# Recognition of an iron-sulfur cluster assembly accessory protein by a minibinder

Target sequence: MLTITADAAAFIRQSAEQGNAQGLSLRVAAQRKESGEIEYAIGFDEATDDDIEFKTADVKVIVSPVYADLLQNCVMDYAEITPGERRIIFMNPNDPAYVPPTNVSGDVPQK

Starting binder sequence: QRRRRILFINISSGGYDIDIRFDRDGDISRIEFYDANDNEEYVFDSLDDFIEDVLRREDEDLFELLEFLLDYLDRILRQ

Computed backbone of the complex, before any changes:
Amino acid sequence: MLTITADAAAFIRQSAEQGNAQGLSLRVAAQRKESGEIEYAIGFDEATDDDIEFKTADVKVIVSPVYADLLQNCVMDYAEITPGERRIIFMNPNDPAYVPPTNVSGDVPQK
Amino acid sequence: QRRRRILFINISSGGYDIDIRFDRDGDISRIEFYDANDNEEYVFDSLDDFIEDVLRREDEDLFELLEFLLDYLDRILRQ
Repeated sequence: MLTITADAAAFIRQSAEQGNAQGLSLRVAAQRKESGEIEYAIGFDEATDDDIEFKTADVKVIVSPVYADLLQNCVMDYAEITPGERRIIFMNPNDPAYVPPTNVSGDVPQK
Repeated sequence: QRRRRILFINISSGGYDIDIRFDRDGDISRIEFYDANDNEEYVFDSLDDFIEDVLRREDEDLFELLEFLLDYLDRILRQ
């Protein structure tokens, strides 16, 4: 299940308010590239019958069952990647591009 | 037949970040593109200009991201 940090949720709610989209859900999409890395897209949209709907950090989220597995245990954050500028990032153990934000416990011999 | 307002869309992968902003008519008004490999940010006033720039770069990873972006936009703007 995808989760959203408080900072990311605040950004999403502020964006929805500024755009008068408070009644919409956040559509999170993901796709695995040929390299094995994952591409992410977010935006506001209405849910359809085929969507998986859930709520996290008081944000309504919709994802497609087609790619929901790519977001398993993923955490979406709104963090300062460059000095003075925050961006949406995905801390996703399924994504080989992911480098944990803190010191990762060393070698994990399983898997 | 006005479309729903879509305030923004963010698309990201590895070292790329794309922010798309819409105007009140539902048309794309700004695209901000960040490439960590160059540590540069680019701004485009239209999707066509952004696509043209991506195609000129001859970057397979960026082209895949563009295809994903276009598929996402089609889903969001479909109605």

The target was an iron-sulfur cluster assembly accessory protein from a Gammaproteobacteria bacterium. Its site centered on a strand around Tyr40 and Ile42, flanked by charged residues including Arg27, Glu39 and Arg87. The 79-residue binder paired its first strand with this one, laid its second helix alongside, and faced target Arg87 with its sheet.

All structures were modeled, so every effect on binding is a prediction, not a measurement. Each mutant was compared with the parent, the best design up to that point.

## 1. Mutant I76T

As for I76T, the binder ended up with weaker predicted binding. Ile76, in the second helix, had rested against target Arg27 and Asp45, whereas threonine only grazed Asp45. Binder Tyr72 also lost its hydrogen bond to the Arg27 backbone, suggesting that isoleucine's bulk supported neighboring contacts.

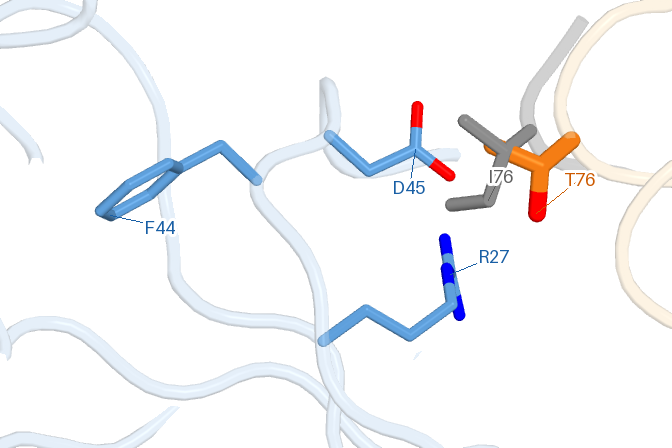
I76T near target Arg27, Phe44 and Asp45, with the old side chain gray, the new one orange and target residues blue. Each close-up shows one of several predicted models, with close polar atoms joined by dashes; the description keeps to bonds found in a majority of the models.

## 2. Mutant R75Y

Judged against the parent, R75Y conferred improved predicted binding. Arg75, on the same helix, had pressed against target Arg27, bringing positive charges together. Tyrosine kept the packing without the repulsion, which probably explained the gain. The edit was carried forward.

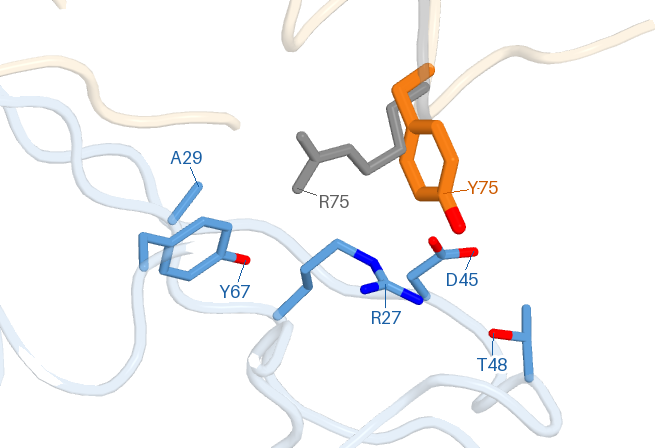
R75Y with target Arg27, Ala29 and Asp45.

## 3. Mutant E41R, L65E

With E41R and L65E, binding was expected to decrease sharply. In the binder's fourth strand, Arg41 removed a like-charge pairing with target Glu85 but hardly touched it. In the second helix, Glu65 replaced leucine's packing against target Glu39 with a repulsive pairing. That was a plausible cause, although the edits were not separated.

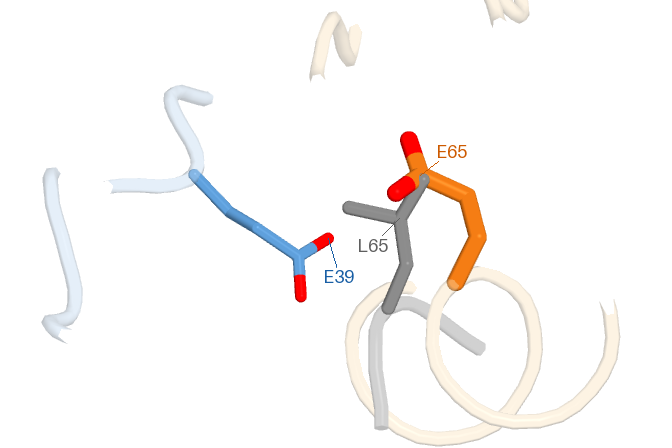
L65E beside target Glu39.

## 4. Mutant R4H, R78M

Modeling suggested that, upon R4H and R78M, the binder lost much affinity. Arg4 had only brushed the target, while Arg78 had formed a salt bridge with target Asp45, despite lying near target Arg27. Neither replacement in these loops kept a steady contact. The lost bridge may have mattered.

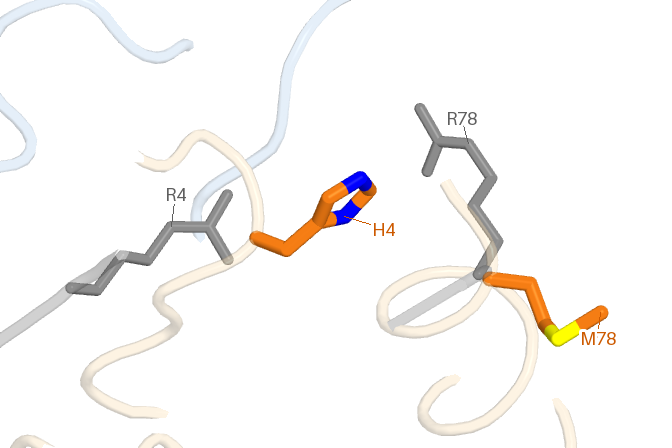
R4H and R78M, with the old binder laid onto the new pose and no target residue near enough to draw.

## 5. Mutant S13V, E64M

As for S13V and E64M, predicted binding ended up far worse, and the mutant could not be placed reliably on the target. Ser13, in the first strand, and Glu64, in the second helix, had hydrogen-bonded to the backbone of target Ile38 and Glu34, respectively. Nonpolar side chains cannot supply such bonds, but either edit could have been responsible.

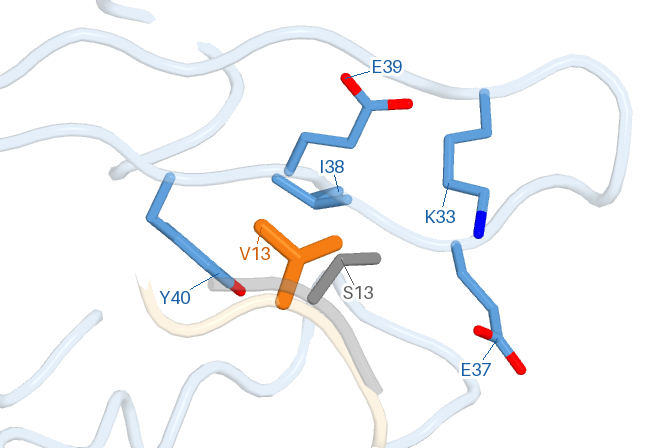
S13V, laid onto the parent's pose, near target Ile38, Glu39 and Tyr40.

## 6. Mutant I6G, D17F

Judged against the parent, I6G with D17F conferred improved predicted binding. Loop position 6 made only glancing contact before and after. In the second strand, Phe17 traded aspartate's salt bridge with target Arg87 for packing against target Ile81, Arg87 and Ile89, while binder Asp19 took up a bridge to Arg87. Covering nonpolar surface plausibly helped, though neither edit was tested alone. Both were carried forward.

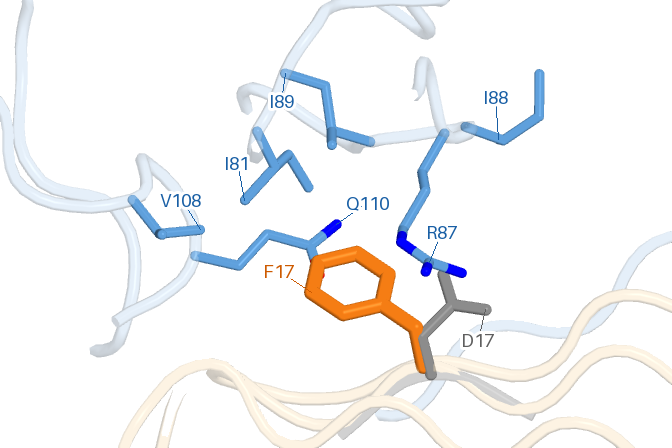
D17F with target Ile81, Arg87 and Ile89.

## 7. Mutant F8I, S12I

Once F8I and S12I were introduced, binding was expected to decrease. Both lay in the first strand. Phe8 had nestled against target Phe11, Ser15, Ile42 and Phe44, a patch that isoleucine merely skimmed. Ile12 preserved the backbone pairing with target Tyr40 and reached target Phe90.

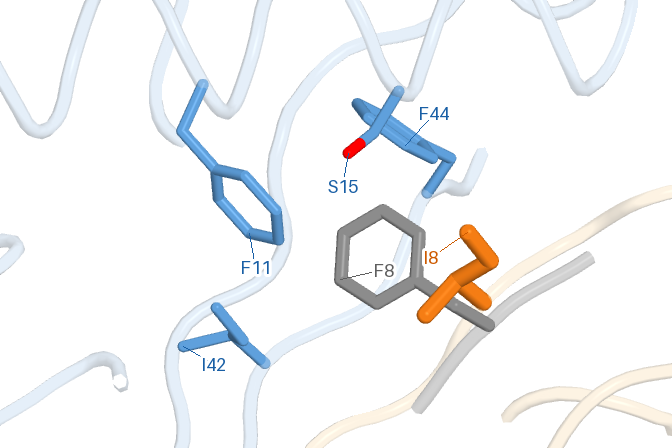
F8I with target Phe11, Ser15, Ile42 and Phe44.

## 8. Mutant S12I

Modeling suggested that, upon S12I alone, the binder retained its affinity. Isoleucine added packing against target Tyr40, Ile88 and Phe90, perhaps offset by lost polar contacts, including the bridge from binder Asp19 to target Arg87. This implicated F8I, alone or in combination, in the preceding loss.

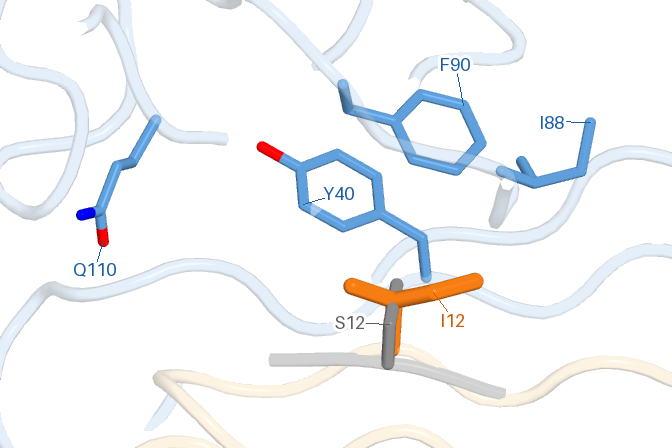
S12I with target Tyr40, Ile88 and Phe90.

## 9. Mutant L65K

As for L65K, the binder ended up with much weaker predicted binding. Lysine still lay against target Glu39 and formed a salt bridge with it, but also approached the like-charged target Lys33. Considered with the Glu65 mutant, this suggested that a position between opposite charges suited neutral leucine better than a charge of either sign.

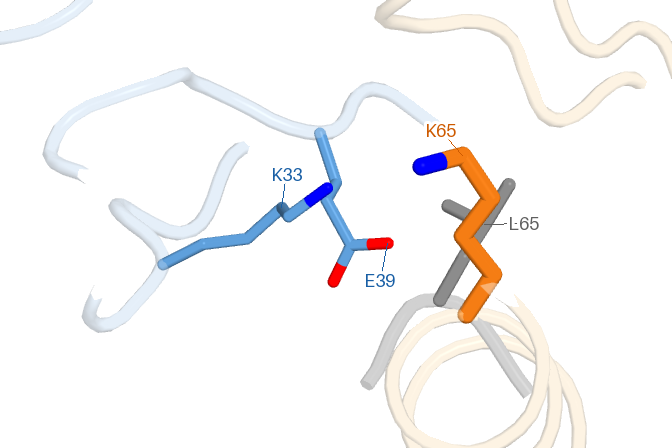
L65K with target Lys33 and Glu39.

## 10. Mutant S12M, F17M

Judged against the parent, S12M with F17M conferred greatly diminished predicted binding. Met12 reached target Ile88 and Phe90, but Met17 kept only target Arg87, releasing Ile81 and Ile89. Binder Asp19 also lost its salt bridge. A flexible chain may have covered this patch less well than a ring, though Met12 could share the blame.

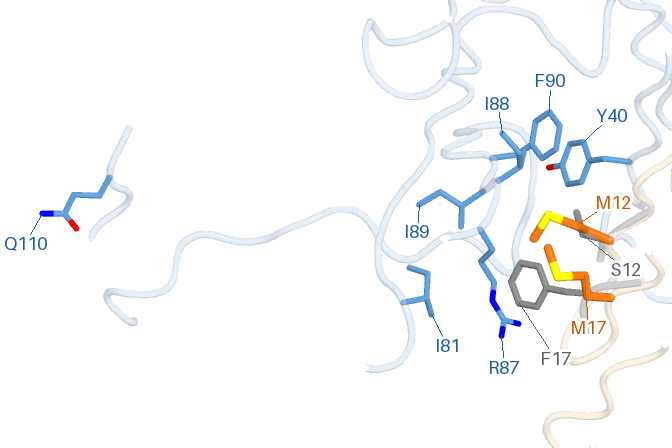
S12M and F17M with target Ile81, Arg87, Ile88, Ile89 and Phe90.

## 11. Mutant I9R, R78G

With I9R and R78G, binding was expected to fall steeply. Position 78 now had no steady contact with either side chain. In the first strand, Ile9 had scarcely met the target; arginine paired with the backbone of target Ile42 and touched Ile88, but brought its charge near target Arg87. Binder Phe8 also lost target Phe11 and Ser15. Repulsion and a disturbed strand were possible causes.

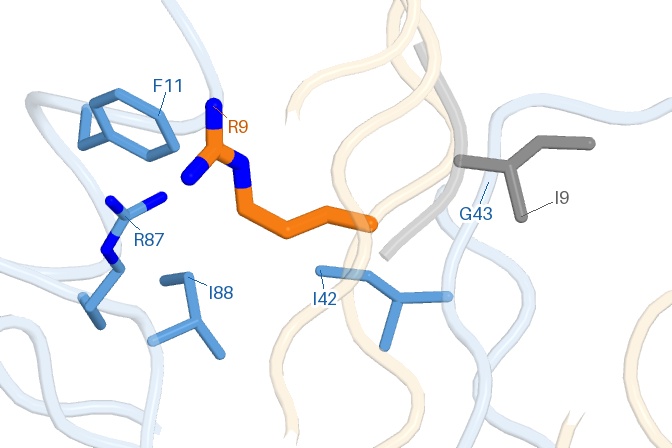
I9R with target Ile42, Arg87 and Ile88.

## 12. Mutant F17Y

Modeling suggested that, upon F17Y, affinity was essentially retained. Tyrosine covered target Ile81, Arg87 and Ile89 as phenylalanine had, implying that the ring did the work and the hydroxyl added little.

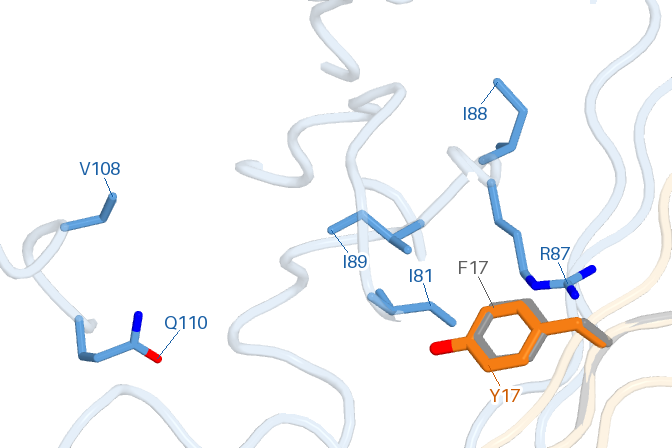
F17Y with target Ile81, Arg87 and Ile89.

## 13. Mutant F8R, G14S

As for F8R and G14S, predicted binding ended up about the same. Arg8 kept only target Phe11 from the ring's former patch, and loop position 14 still just grazed target Glu37 and Ala97. A new salt bridge between binder Arg3 and target Glu46 may have compensated. Phe8 thus appeared replaceable, and lost packing alone could not explain the Ile8 result.

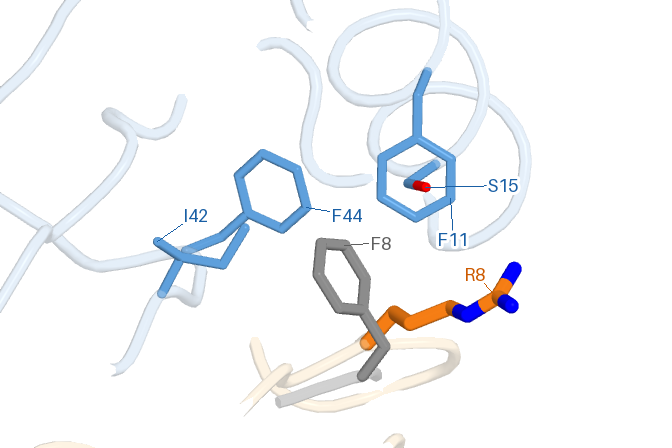
F8R with target Phe11, Ser15, Ile42 and Phe44.

## 14. Mutant R2H, A36K

Judged against the parent, R2H with A36K conferred no appreciable change in predicted binding. Neither loop position engaged the target steadily before or after, which probably explained the tolerance.

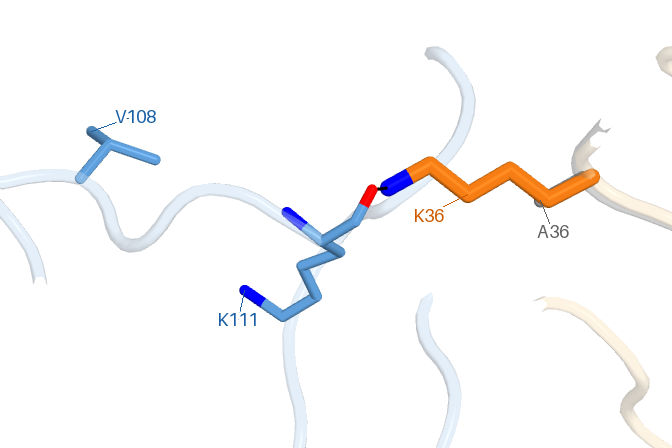
A36K near target Val108 and Lys111.

## 15. Mutant I11V

Once I11V was introduced, binding was expected to stay level. Valine, also branched and well suited to a strand, preserved the contact with target Ala41, so isoleucine's extra carbon seemed dispensable.

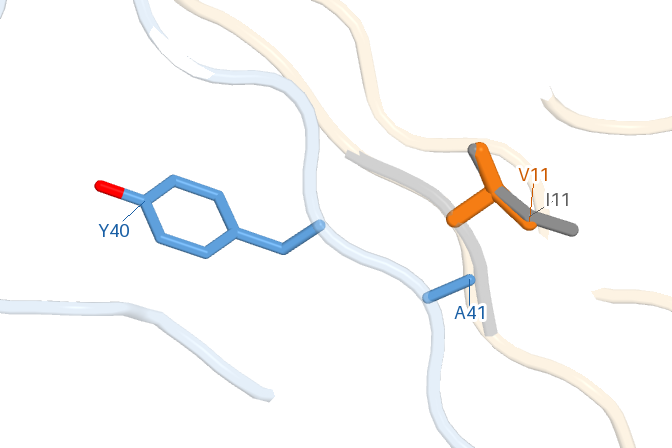
I11V with target Tyr40 and Ala41.

## 16. Mutant R4H

Modeling suggested that, upon R4H alone, the binder kept its affinity. Arg4 had no steady contact in this parent, and histidine only brushed target Phe44. This cast suspicion on R78M in mutant 4, although the parent had since changed.

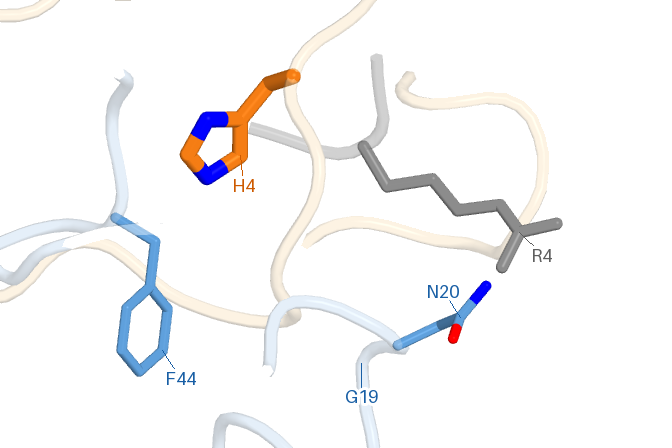
R4H near target Gly19, Asn20 and Phe44.

## 17. Mutant G14S

As for G14S alone, the binder ended up with similar predicted binding. Serine added a hydrogen bond to target Glu37, which glycine had scarcely touched. Such a bond from a loop may do little more than replace one to water.

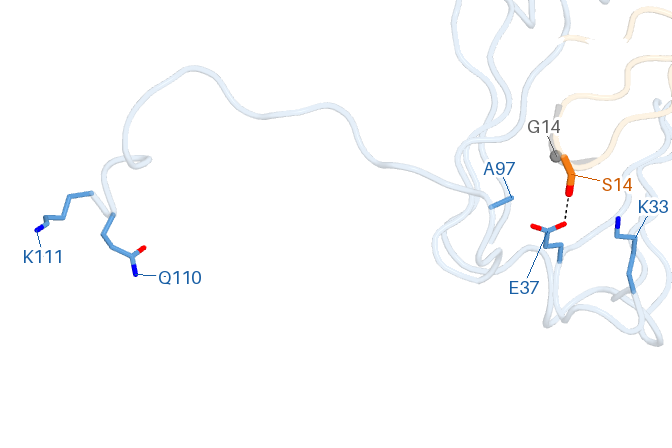
G14S with target Lys33, Glu37 and Ala97.

## 18. Mutant G15F

Judged against the parent, G15F left predicted binding about unchanged. Glycine had made no steady contact from this loop, and the ring only skimmed target Lys111, apparently finding little surface to cover.

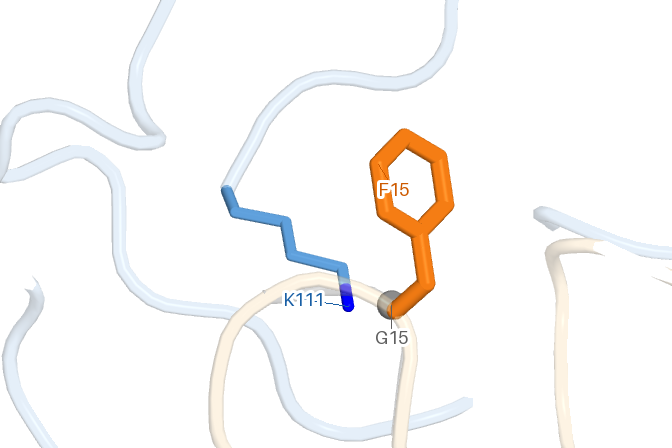
G15F near target Lys111.

## 19. Mutant S12L

With S12L, binding was expected to decrease. Leucine kept the backbone pairing and lay against target Tyr40, Ile88 and Phe90, while binder Ser13 and Leu65 lost hydrogen bonds to target Ile38 and Glu39. The tolerated Ile12 had done much the same, so the contacts did not explain the difference.

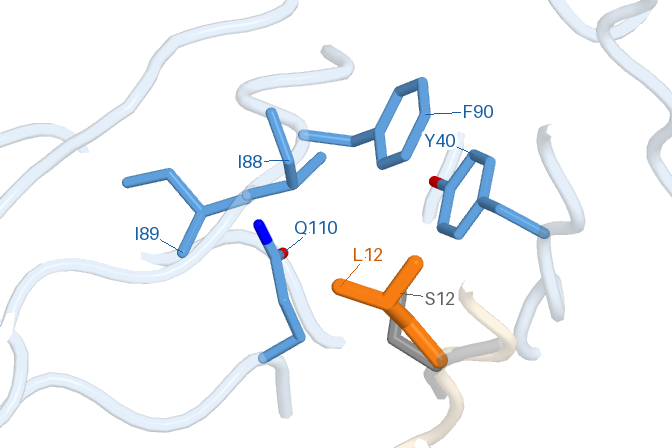
S12L with target Tyr40, Ile88 and Phe90.

## What the predictions favored

The best design combined R75Y, I6G and D17F. It had a confidently modeled interface and was predicted to bind far better than the starting binder.

Final binder sequence: QRRRRGLFINISSGGYFIDIRFDRDGDISRIEFYDANDNEEYVFDSLDDFIEDVLRREDEDLFELLEFLLDYLDYILRQ

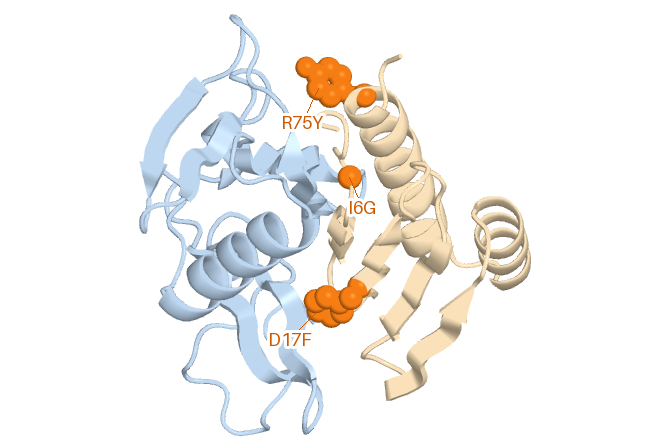
The final complex, with the target pale blue, the binder pale orange and side chains that differ from the start as orange spheres.

The modeled interface rested on backbone pairing of binder Asn10 and Ser12 with target Ile42 and Tyr40, and on binder Phe68 and Tyr72 lying across the surface around target Ala29 and Ala41. Those two aromatics were never edited, so their role was inferred from contacts.

The predictions favored aromatic rings beside the target's arginines: tyrosine at binder position 75 against Arg27, and phenylalanine or tyrosine at 17 over Ile81, Arg87 and Ile89. They also favored nonpolar leucine at 65 and isoleucine at 76, and accepted isoleucine or valine at 11. More tentatively, they supported keeping binder Phe8, Ser13, Glu64 and Arg78.

They argued against charge at binder position 65 and, less certainly, against positive charge near target Arg27 or Arg87. Enlarging binder Ser12 brought no predicted gain, nor did the substitutions at loop positions 2, 4, 14, 15 and 36.